Reshaping a minibinder for a bacterial acyl-CoA thioesterase

The starting design is a helical minibinder of 79 residues that rests its first and fifth helices against the target, a bacterial acyl-CoA thioesterase of the YbgC/FadM family.

Target sequence: MWIRIYYEDTDCGGVVYYANYLKYFERGRTEFLREKGISLPGLHAEGVVFVVTKAEVSYIAPCRYGELIRVDTRVSSIEGVTMTFEHIVMREDSDDVAVKGSVILACVNAAGRPVRIPRSLRDALGAVG

Starting binder sequence: SSQRYIRNLARELLVVAKQQGIKAAYRMTVDEIDAELKAFLQQQVAAGKITEDDLNDGDVIFDTFLDFFDMKMEELRNQ

Backbone model:
Amino acid sequence: MWIRIYYEDTDCGGVVYYANYLKYFERGRTEFLREKGISLPGLHAEGVVFVVTKAEVSYIAPCRYGELIRVDTRVSSIEGVTMTFEHIVMREDSDDVAVKGSVILACVNAAGRPVRIPRSLRDALGAVG
Amino acid sequence: SSQRYIRNLARELLVVAKQQGIKAAYRMTVDEIDAELKAFLQQQVAAGKITEDDLNDGDVIFDTFLDFFDMKMEELRNQ
């Protein structure tokens, strides 16, 4: 998933404000699921809501105004109630990782009670062992 | 193993409880919840609600865990 960095994404030094990477990760997760035929509104209609329980981010190199970045998203684990997404941010013209993140989501219903990860979702995400 | 799966559900209960802002969850350890969940599972076997063989069935364990989860969350909210 590609993002162009605009001034609104940056702090006074023209560098992406660190918290904005969490927004880019969320977009990456949404598009990852969409590419697998899974919609978040569709999951919500089935009584499945994801809530973030933990996020860890490593800021390795800055991304700057005007750059094109790619957010690569994958699932690293699927447990009984939680799943972990890994995110890698790379600049268009670099093979080096700029930012990496790990986000743990809990699968719950609207009341906050754990629910089974739907078979269609588990099959689409694959067995990550 | 079923024991590893059960322990992981206990850990995940605390993850969800903390995410929901339940302060009492911060006073509990994974070991304590694991022991309580295992005891609850044995109580369900003794009551005839599940069988001894069911303790090797991940689906039965998960469904039983949901009952435990409801009881435990109510308990923690009242502390």
């Amino acid at each position: 998933m590609w993002i162009r960095i605009y001034y609104e994404d940056t702090d006074c030094g023209g560098v992406v404000y660190y918290a904005n990477y969490l927004k880019y990760f969320e977009r990456g997760r949404t598009e990852f699921l969409r590419e697998k035929g899974i919609s978040l509104p569709g999951l919500h209609a089935e009584g499945v809501v994801f809530v973030v329980t933990k996020a860890e981010v490593s800021y390795i190199a800055p991304c700057r105004y005007g750059e094109l970045i790619r957010v690569d998203t994958r699932v690293s684990s699927i447990e009984g109630v939680t799943m972990t997404f890994e995110h890698i941010v790379m600049r268009e013209d670099s093979d080096d990782v700029a930012v990496k993140g790990s986000v743990i989501l809990a699968c719950v219903n609207a009341a906050g009670r754990p629910v089974r990860i739907p078979r269609s979702l588990r099959d689409a995400l694959g067995a990550v062992g | 193993s079923s024991q590893r799966y059960i322990r992981n559900l206990a850990r995940e209960l605390l993850v969800v409880a903390k995410q929901q802002g339940i302060k009492a969850a911060y006073r509990m350890t994974v070991d304590e919840i694991d022991a309580e969940l295992k005891a609850f599972l044995q109580q369900q076997v003794a009551a005839g609600k599940i069988t001894e063989d069911d303790l090797n069935d991940g689906d039965v364990i998960f469904d039983t865990f949901l009952d435990f989860f409801d009881m435990k969350m109510e308990e923690l909210r009242n502390q």

Helix 1 lies across the target's strands and nearby loops, from Glu79 and Thr82 to Val51 and Thr53. Helix 5 follows the target loop from Arg113 to Arg116, where the binder's Asp59, Asp63 and Asp70 form salt bridges. Every structure and binding effect described here is computed, not measured. Replacements are always in the binder.

1. Does Phe62→Tyr + Leu66→Tyr gain or lose affinity relative to the starting design? In helix 5, Phe62 lies against the target's Val81, Val115 and Arg116, and Leu66 against Arg113 and Pro114.
Prediction: It loses a great deal of affinity. The mutant finds no reliable placement, so its contacts cannot be read. The target loop may not accommodate the added bulk and hydroxyl groups.

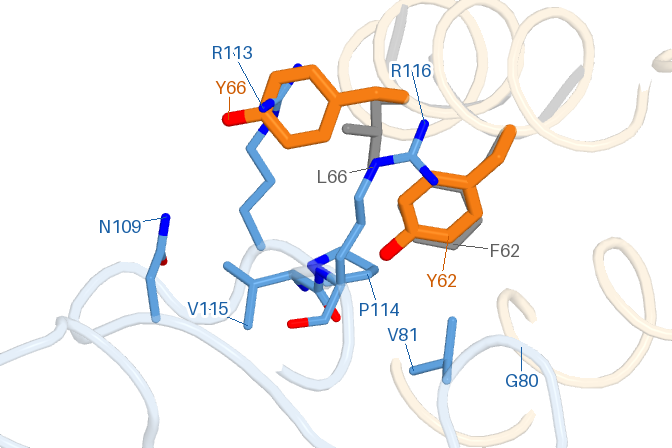
Phe62→Tyr + Leu66→Tyr overlaid on the earlier pose near Val81 and Arg113 to Arg116, with old side chains gray, new ones orange and target residues blue. These views use one predicted model apiece and draw its polar contacts as dashes; the text follows the consensus of the predictions, so the two can differ.

2. What is the verdict on Glu12→Trp? This helix 1 glutamate hydrogen-bonds to the target's backbone from Gly80 to Thr82, and to the Thr82 side chain.
Prediction: Favourable; modelled binding goes up. The binder shifts, and Trp12 settles against the target's Thr53, Val81, Ala106, Cys107, Val108 and Pro114. Binder Tyr5 and Arg11 gain contacts, while Asn8 loses its hydrogen bond to target Glu79. Covering this largely nonpolar patch probably outweighs the lost polar bonds. The mutant becomes the best design so far.

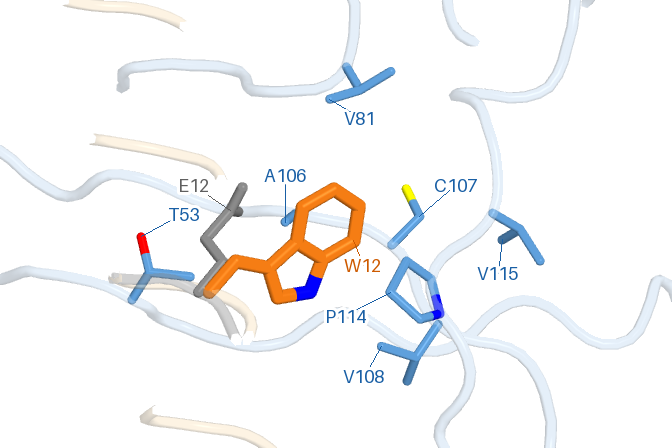
Glu12→Trp among target Thr53, Val81, Ala106, Val108 and Pro114, with the old binder overlaid on the new pose.

3. Is Asn8→Trp + Phe65→Val likely to strengthen binding? Asn8 in helix 1 only grazes the target's Glu79, Thr82 and Ile104, while Phe65 in helix 5 rests on Pro114.
Prediction: No, it probably weakens binding greatly. No dependable pose emerges. Crowding at position 8 or reduced cover over Pro114 could be responsible.

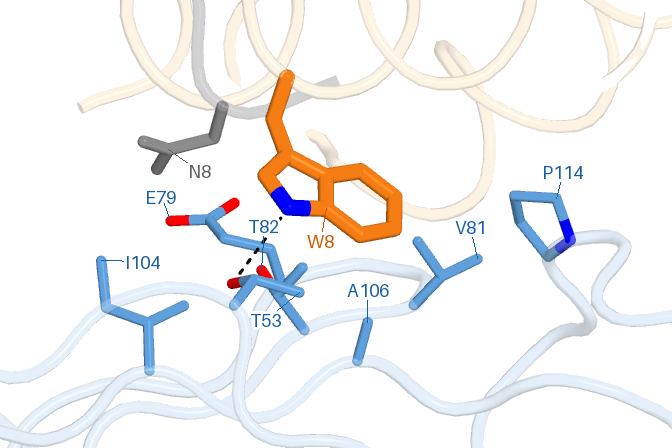
Asn8→Trp near target Glu79, Thr82 and Ile104.

4. Does Trp12→Leu + Asp34→Ala raise or lower affinity? Trp12 covers the target patch around Ala106 and Pro114, while Asp34 in helix 3 has no lasting contact with the target.
Prediction: It raises affinity. Leu12 meets the target's Val51, Thr53, Ala106 and Pro114, and binder Tyr5 gains a hydrogen bond to the Val81 backbone. A smaller nonpolar side chain may let the helix seat better, though Ala34 could contribute from outside the interface. Both replacements are kept.

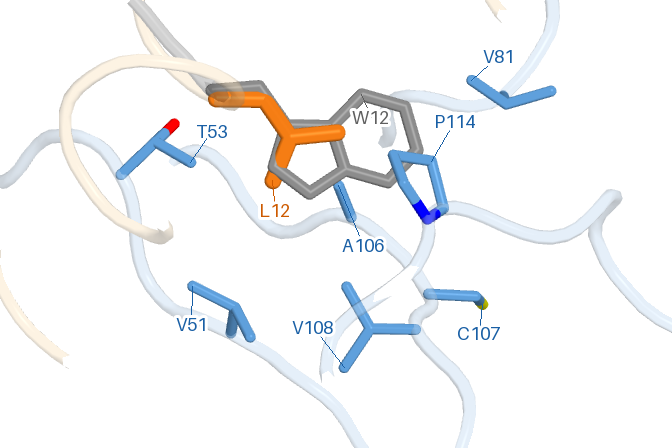
Trp12→Leu beside target Val51, Thr53, Ala106 and Pro114.

5. How should Tyr5→Gly + Asn8→Tyr be judged? In helix 1, Tyr5 lies along the target's Glu79 to Val81 and bonds to that backbone, while Asn8 brushes Glu79, Thr82 and Ile104.
Prediction: Unfavourable; modelled binding goes down. Tyr8 makes fuller contact with those neighbours, but Gly5 loses hold of the target. The new ring apparently cannot make up for the old one, and glycine also tends to loosen helices.

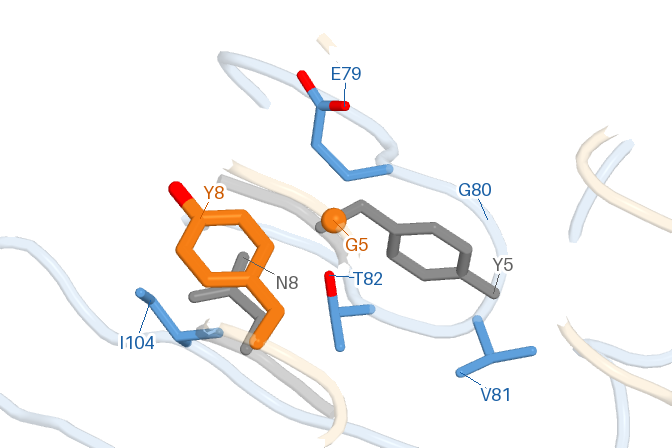
Tyr5→Gly + Asn8→Tyr near target Glu79 to Thr82 and Ile104.

6. Would Ser1→Lys + Arg11→Leu + Leu66→Tyr tighten binding? Ser1, at the binder's tip, skims target Glu79. Arg11 in helix 1 lies against Thr53 and the like-charged Lys54, and Leu66 against Arg113 and Pro114.
Prediction: No, binding is probably much weaker. Lys1 and Leu11 keep the same neighbours, while Tyr66 hydrogen-bonds to Arg113 but leaves Pro114. Losing that nonpolar contact may cost more than relieving the charge repulsion gains.

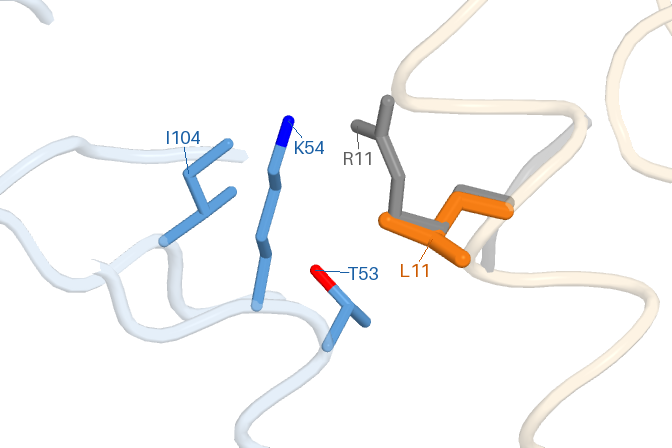
Arg11→Leu beside target Thr53, Lys54 and Ile104.

7. Is affinity gained or lost with Tyr5→Trp + Phe62→Leu + Asp63→Trp? Tyr5 touches the target's Glu79 to Val81, Phe62 spans Val81 and Pro114 to Arg116, and Asp63 forms a salt bridge with Arg116.
Prediction: Much affinity is lost. Trp5 retains only Glu79, Leu62 no longer reaches Pro114 or Val115, and Trp63 cannot replace the salt bridge. Thinner contact along both helices is the likely cause.

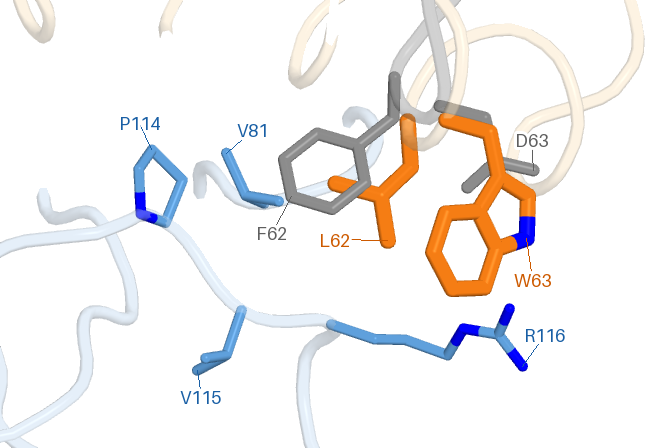
Phe62→Leu + Asp63→Trp near target Val81 and Pro114 to Arg116.

8. What verdict fits Asp59→Glu + Phe62→Tyr? Asp59 in helix 5 holds target Arg116 through a salt bridge and a backbone hydrogen bond, and Phe62 sits between Val81 and the Pro114 loop.
Prediction: Strongly unfavourable; modelled binding falls steeply. Glu59 keeps the salt bridge but loses the backbone bond. Tyr62 bonds to the Arg116 backbone but gives up Pro114. Even these conservative changes seem to disturb the fit of helix 5.

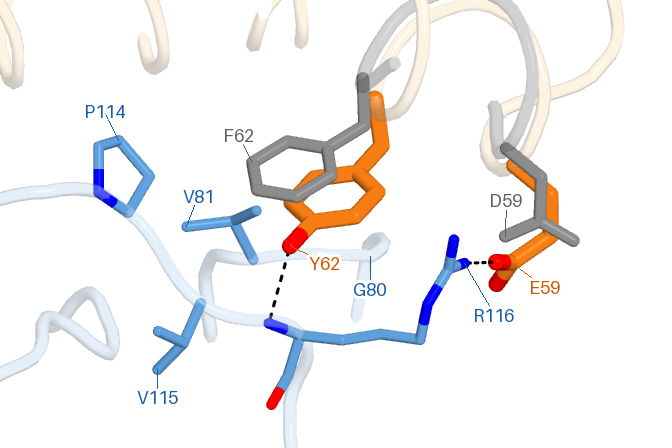
Asp59→Glu + Phe62→Tyr near target Val81 and Pro114 to Arg116.

9. Is Leu9→Tyr + Gln19→Lys + Asp59→Val likely to improve binding? In helix 1, Leu9 just reaches the target's Val81 and Gln19 just reaches Val51. Asp59 pairs with Arg116.
Prediction: Yes, likely by a large margin. Tyr9 lies against Val81 and Thr82 and takes over from Tyr5 in bonding to the Val81 backbone, while binder Asn8 gains a hydrogen bond to Thr82. Val59 trades the salt bridge for contact with Gly80, keeping the backbone bond to Arg116. Lys19 remains peripheral. A closer fit around the target's Gly80 to Thr82 plausibly explains the gain, and all three replacements carry forward.

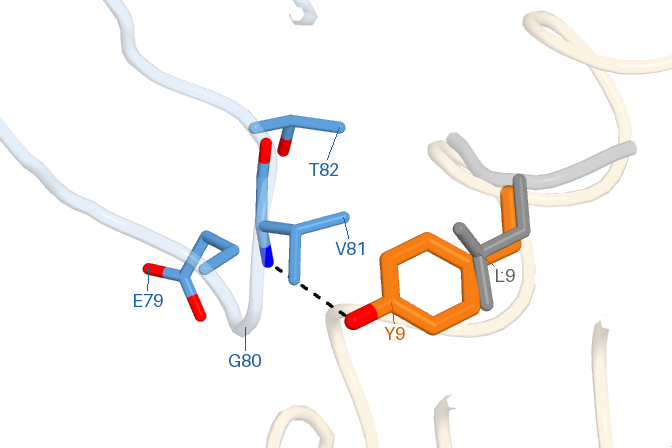
Leu9→Tyr beside target Glu79 to Thr82.

10. Does Tyr9→Gln + Val59→Thr gain or lose affinity against the best design so far? Tyr9 engages the target's Val81 and Thr82, and Val59 touches Gly80 and bonds to Arg116 through its backbone.
Prediction: It loses affinity heavily. Gln9 makes only glancing contact and lacks the bond to Val81, while Thr59 leaves Gly80. These more polar side chains probably cover the loop too poorly.

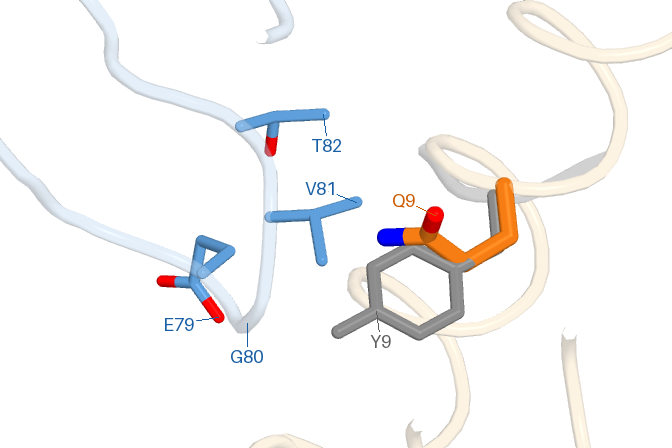
Tyr9→Gln beside target Glu79 to Thr82.

11. What is the verdict on Val59→Ile + Phe62→Arg? Val59 sits by the target's Gly80 and Arg116, and Phe62 covers Val81 and Pro114 to Arg116.
Prediction: Very unfavourable; modelled binding drops sharply. Ile59 has no persistent contact, and Arg62 abandons Pro114 and Val115 while bringing positive charge close to Arg116. Repulsion and lost nonpolar contact are both plausible causes.

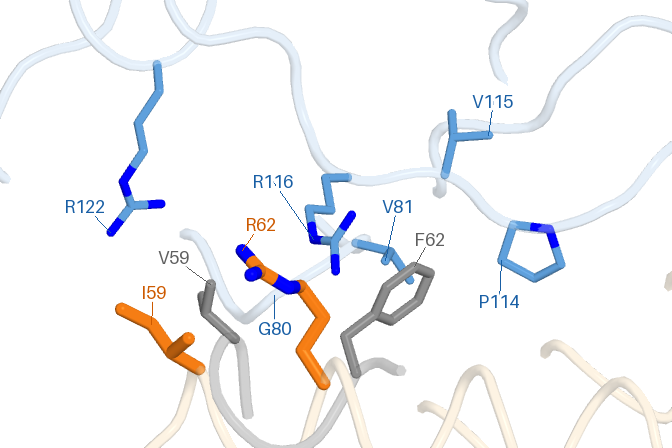
Val59→Ile + Phe62→Arg near target Gly80, Val81, Pro114 to Arg116 and Arg122.

12. Should Leu66→Phe + Phe69→Leu strengthen binding? Both helix 5 residues rest on target Pro114, and Leu66 also meets Arg113.
Prediction: No, it probably weakens binding considerably. Leu69 stays on Pro114, while Phe66 leaves Arg113 and spreads over Val81 and Pro114 to Arg116. The binder's Val59 and Asn8 lose their hydrogen bonds to Arg116 and Thr82, suggesting that the larger ring nudges the binder out of place.

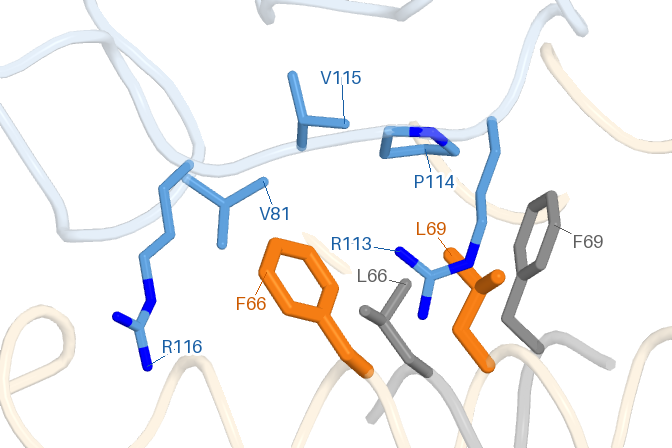
Leu66→Phe + Phe69→Leu near target Val81 and Arg113 to Arg116.

13. Does affinity rise or fall with Arg7→Lys + Tyr9→Leu + Val59→Asp? Arg7 in helix 1 has no regular target partner, Tyr9 holds the target's Val81 and Thr82, and Val59 meets Gly80 and Arg116.
Prediction: It falls. Lys7 stays unengaged, Leu9 scarcely reaches Val81, and Asp59 recovers the Arg116 salt bridge but leaves Gly80. Positions 9 and 59 have reverted together, which supports their joint value in mutant 9 without separating them.

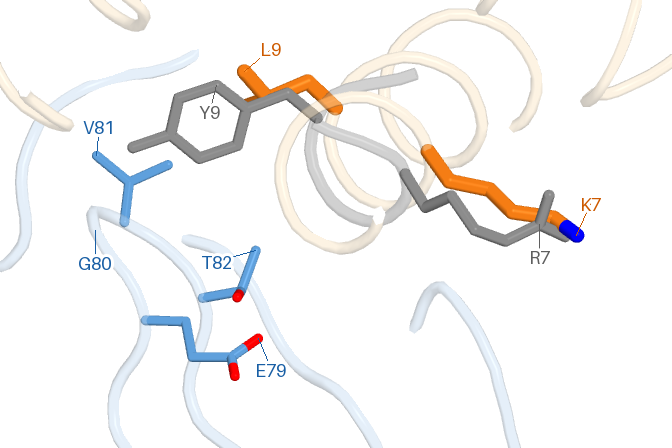
Arg7→Lys + Tyr9→Leu, with target Glu79 to Thr82.

14. What verdict does Arg11→Asp + Val16→His + Leu66→Tyr receive? Arg11 lies by the target's Thr53 and Lys54, Val16 in helix 1 grazes Val108 and Gly112, and Leu66 contacts Arg113 and Pro114.
Prediction: Strongly unfavourable; modelled binding goes far down. Aspartate might complement Lys54, but there is no trustworthy pose to show it. Tyr66 is a suspect, since mutants 1 and 6 share it, although it is never tested alone.

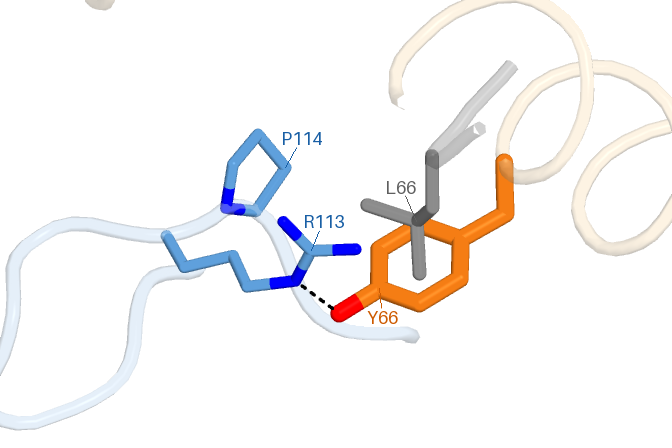
Leu66→Tyr beside target Arg113 and Pro114.

15. Is Asn8→Ala + Asp70→Glu likely to help binding? Asn8 hydrogen-bonds to target Thr82, and Asp70 in helix 5 forms a salt bridge with Arg113.
Prediction: No, binding is probably far weaker. Glu70 preserves the salt bridge, but Ala8 cannot bond to Thr82. Binder Tyr9 and Val59 also slip from Thr82 and Gly80, so the asparagine may help hold its surroundings in position.

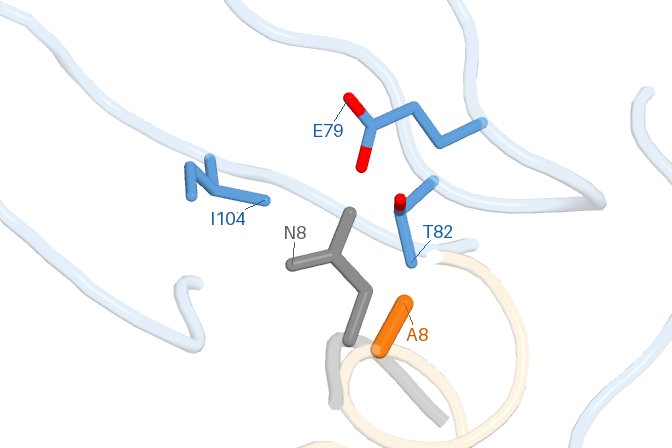
Asn8→Ala near target Glu79, Thr82 and Ile104.

16. Does Asn8→Leu + Lys19→Asn + Phe69→Tyr gain or lose affinity? Asn8 bonds to the target's Thr82, Lys19 skims Val51, and Phe69 rests on Pro114.
Prediction: It loses a large amount. Asn19 remains marginal, and Tyr69 adds contact with Arg113. Leu8 turns to Glu79 and Ile104, and Tyr9 and Val59 slip as in the previous mutant. The missing bond to Thr82 is again a plausible cause.

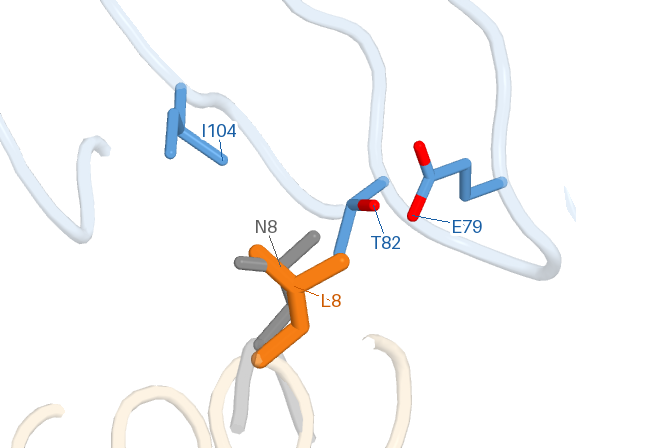
Asn8→Leu near target Glu79, Thr82 and Ile104.

17. How does Leu12→Gln rate for binding? Leu12 sits among the target's Thr53, Ala106 and Pro114.
Prediction: Very unfavourable; modelled binding declines steeply. Gln12 retains Ala106 and Pro114 but loses Thr53 and gains no hydrogen bond. This lone replacement, like Glu12→Trp, suggests that the site prefers a nonpolar side chain.

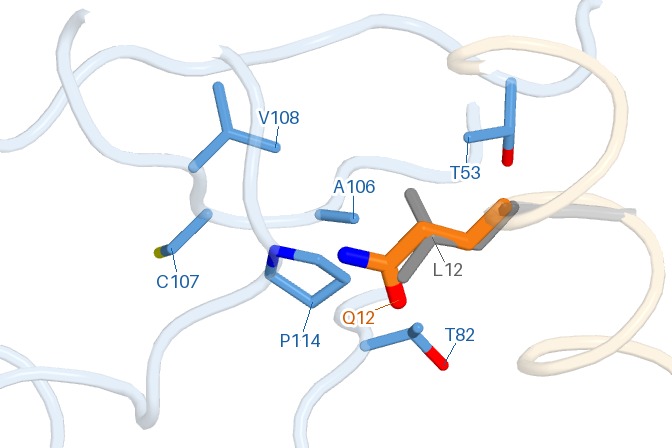
Leu12→Gln among target Thr53, Ala106, Val108 and Pro114.

The best design overall is mutant 9, which differs from the start by Leu9→Tyr + Glu12→Leu + Gln19→Lys + Asp34→Ala + Asp59→Val. It is predicted to bind far better than the starting design, with a confidently modelled interface.

Final binder sequence: SSQRYIRNYARLLLVVAKKQGIKAAYRMTVDEIAAELKAFLQQQVAAGKITEDDLNDGVVIFDTFLDFFDMKMEELRNQ

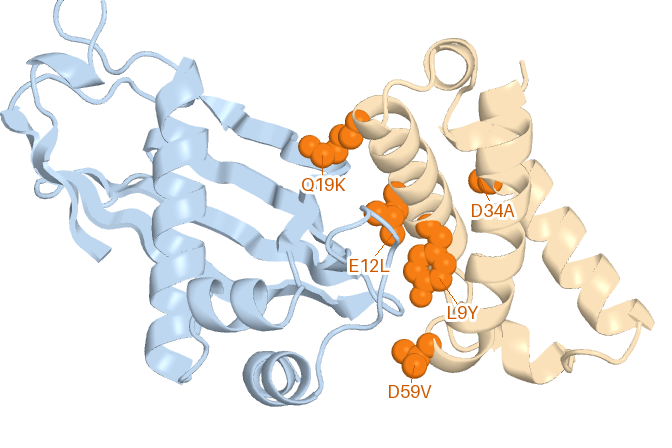
The final complex, with the target pale blue, the binder pale orange and side chains that differ from the start as orange spheres.

What does this target want from a binder? On helix 1, the predictions favor a nonpolar residue at position 12, such as leucine, facing the target's Thr53, Ala106 and Pro114. They also favor Tyr9 reaching the Val81 backbone, Asn8 bonding to Thr82, and Tyr5 beside Glu79.

On helix 5, they favor a compact Val59 by the target's Gly80, with Phe62, Phe65, Leu66 and Phe69 clustered around Pro114. The binder's Asp63 and Asp70 complement Arg116 and Arg113.

The predictions argue against glutamate or glutamine at position 12, aromatic rings at 66, replacing Phe62, and giving up the hydrogen bond from position 8. Only position 12 is tested on its own, so the other preferences are inferred from combined replacements.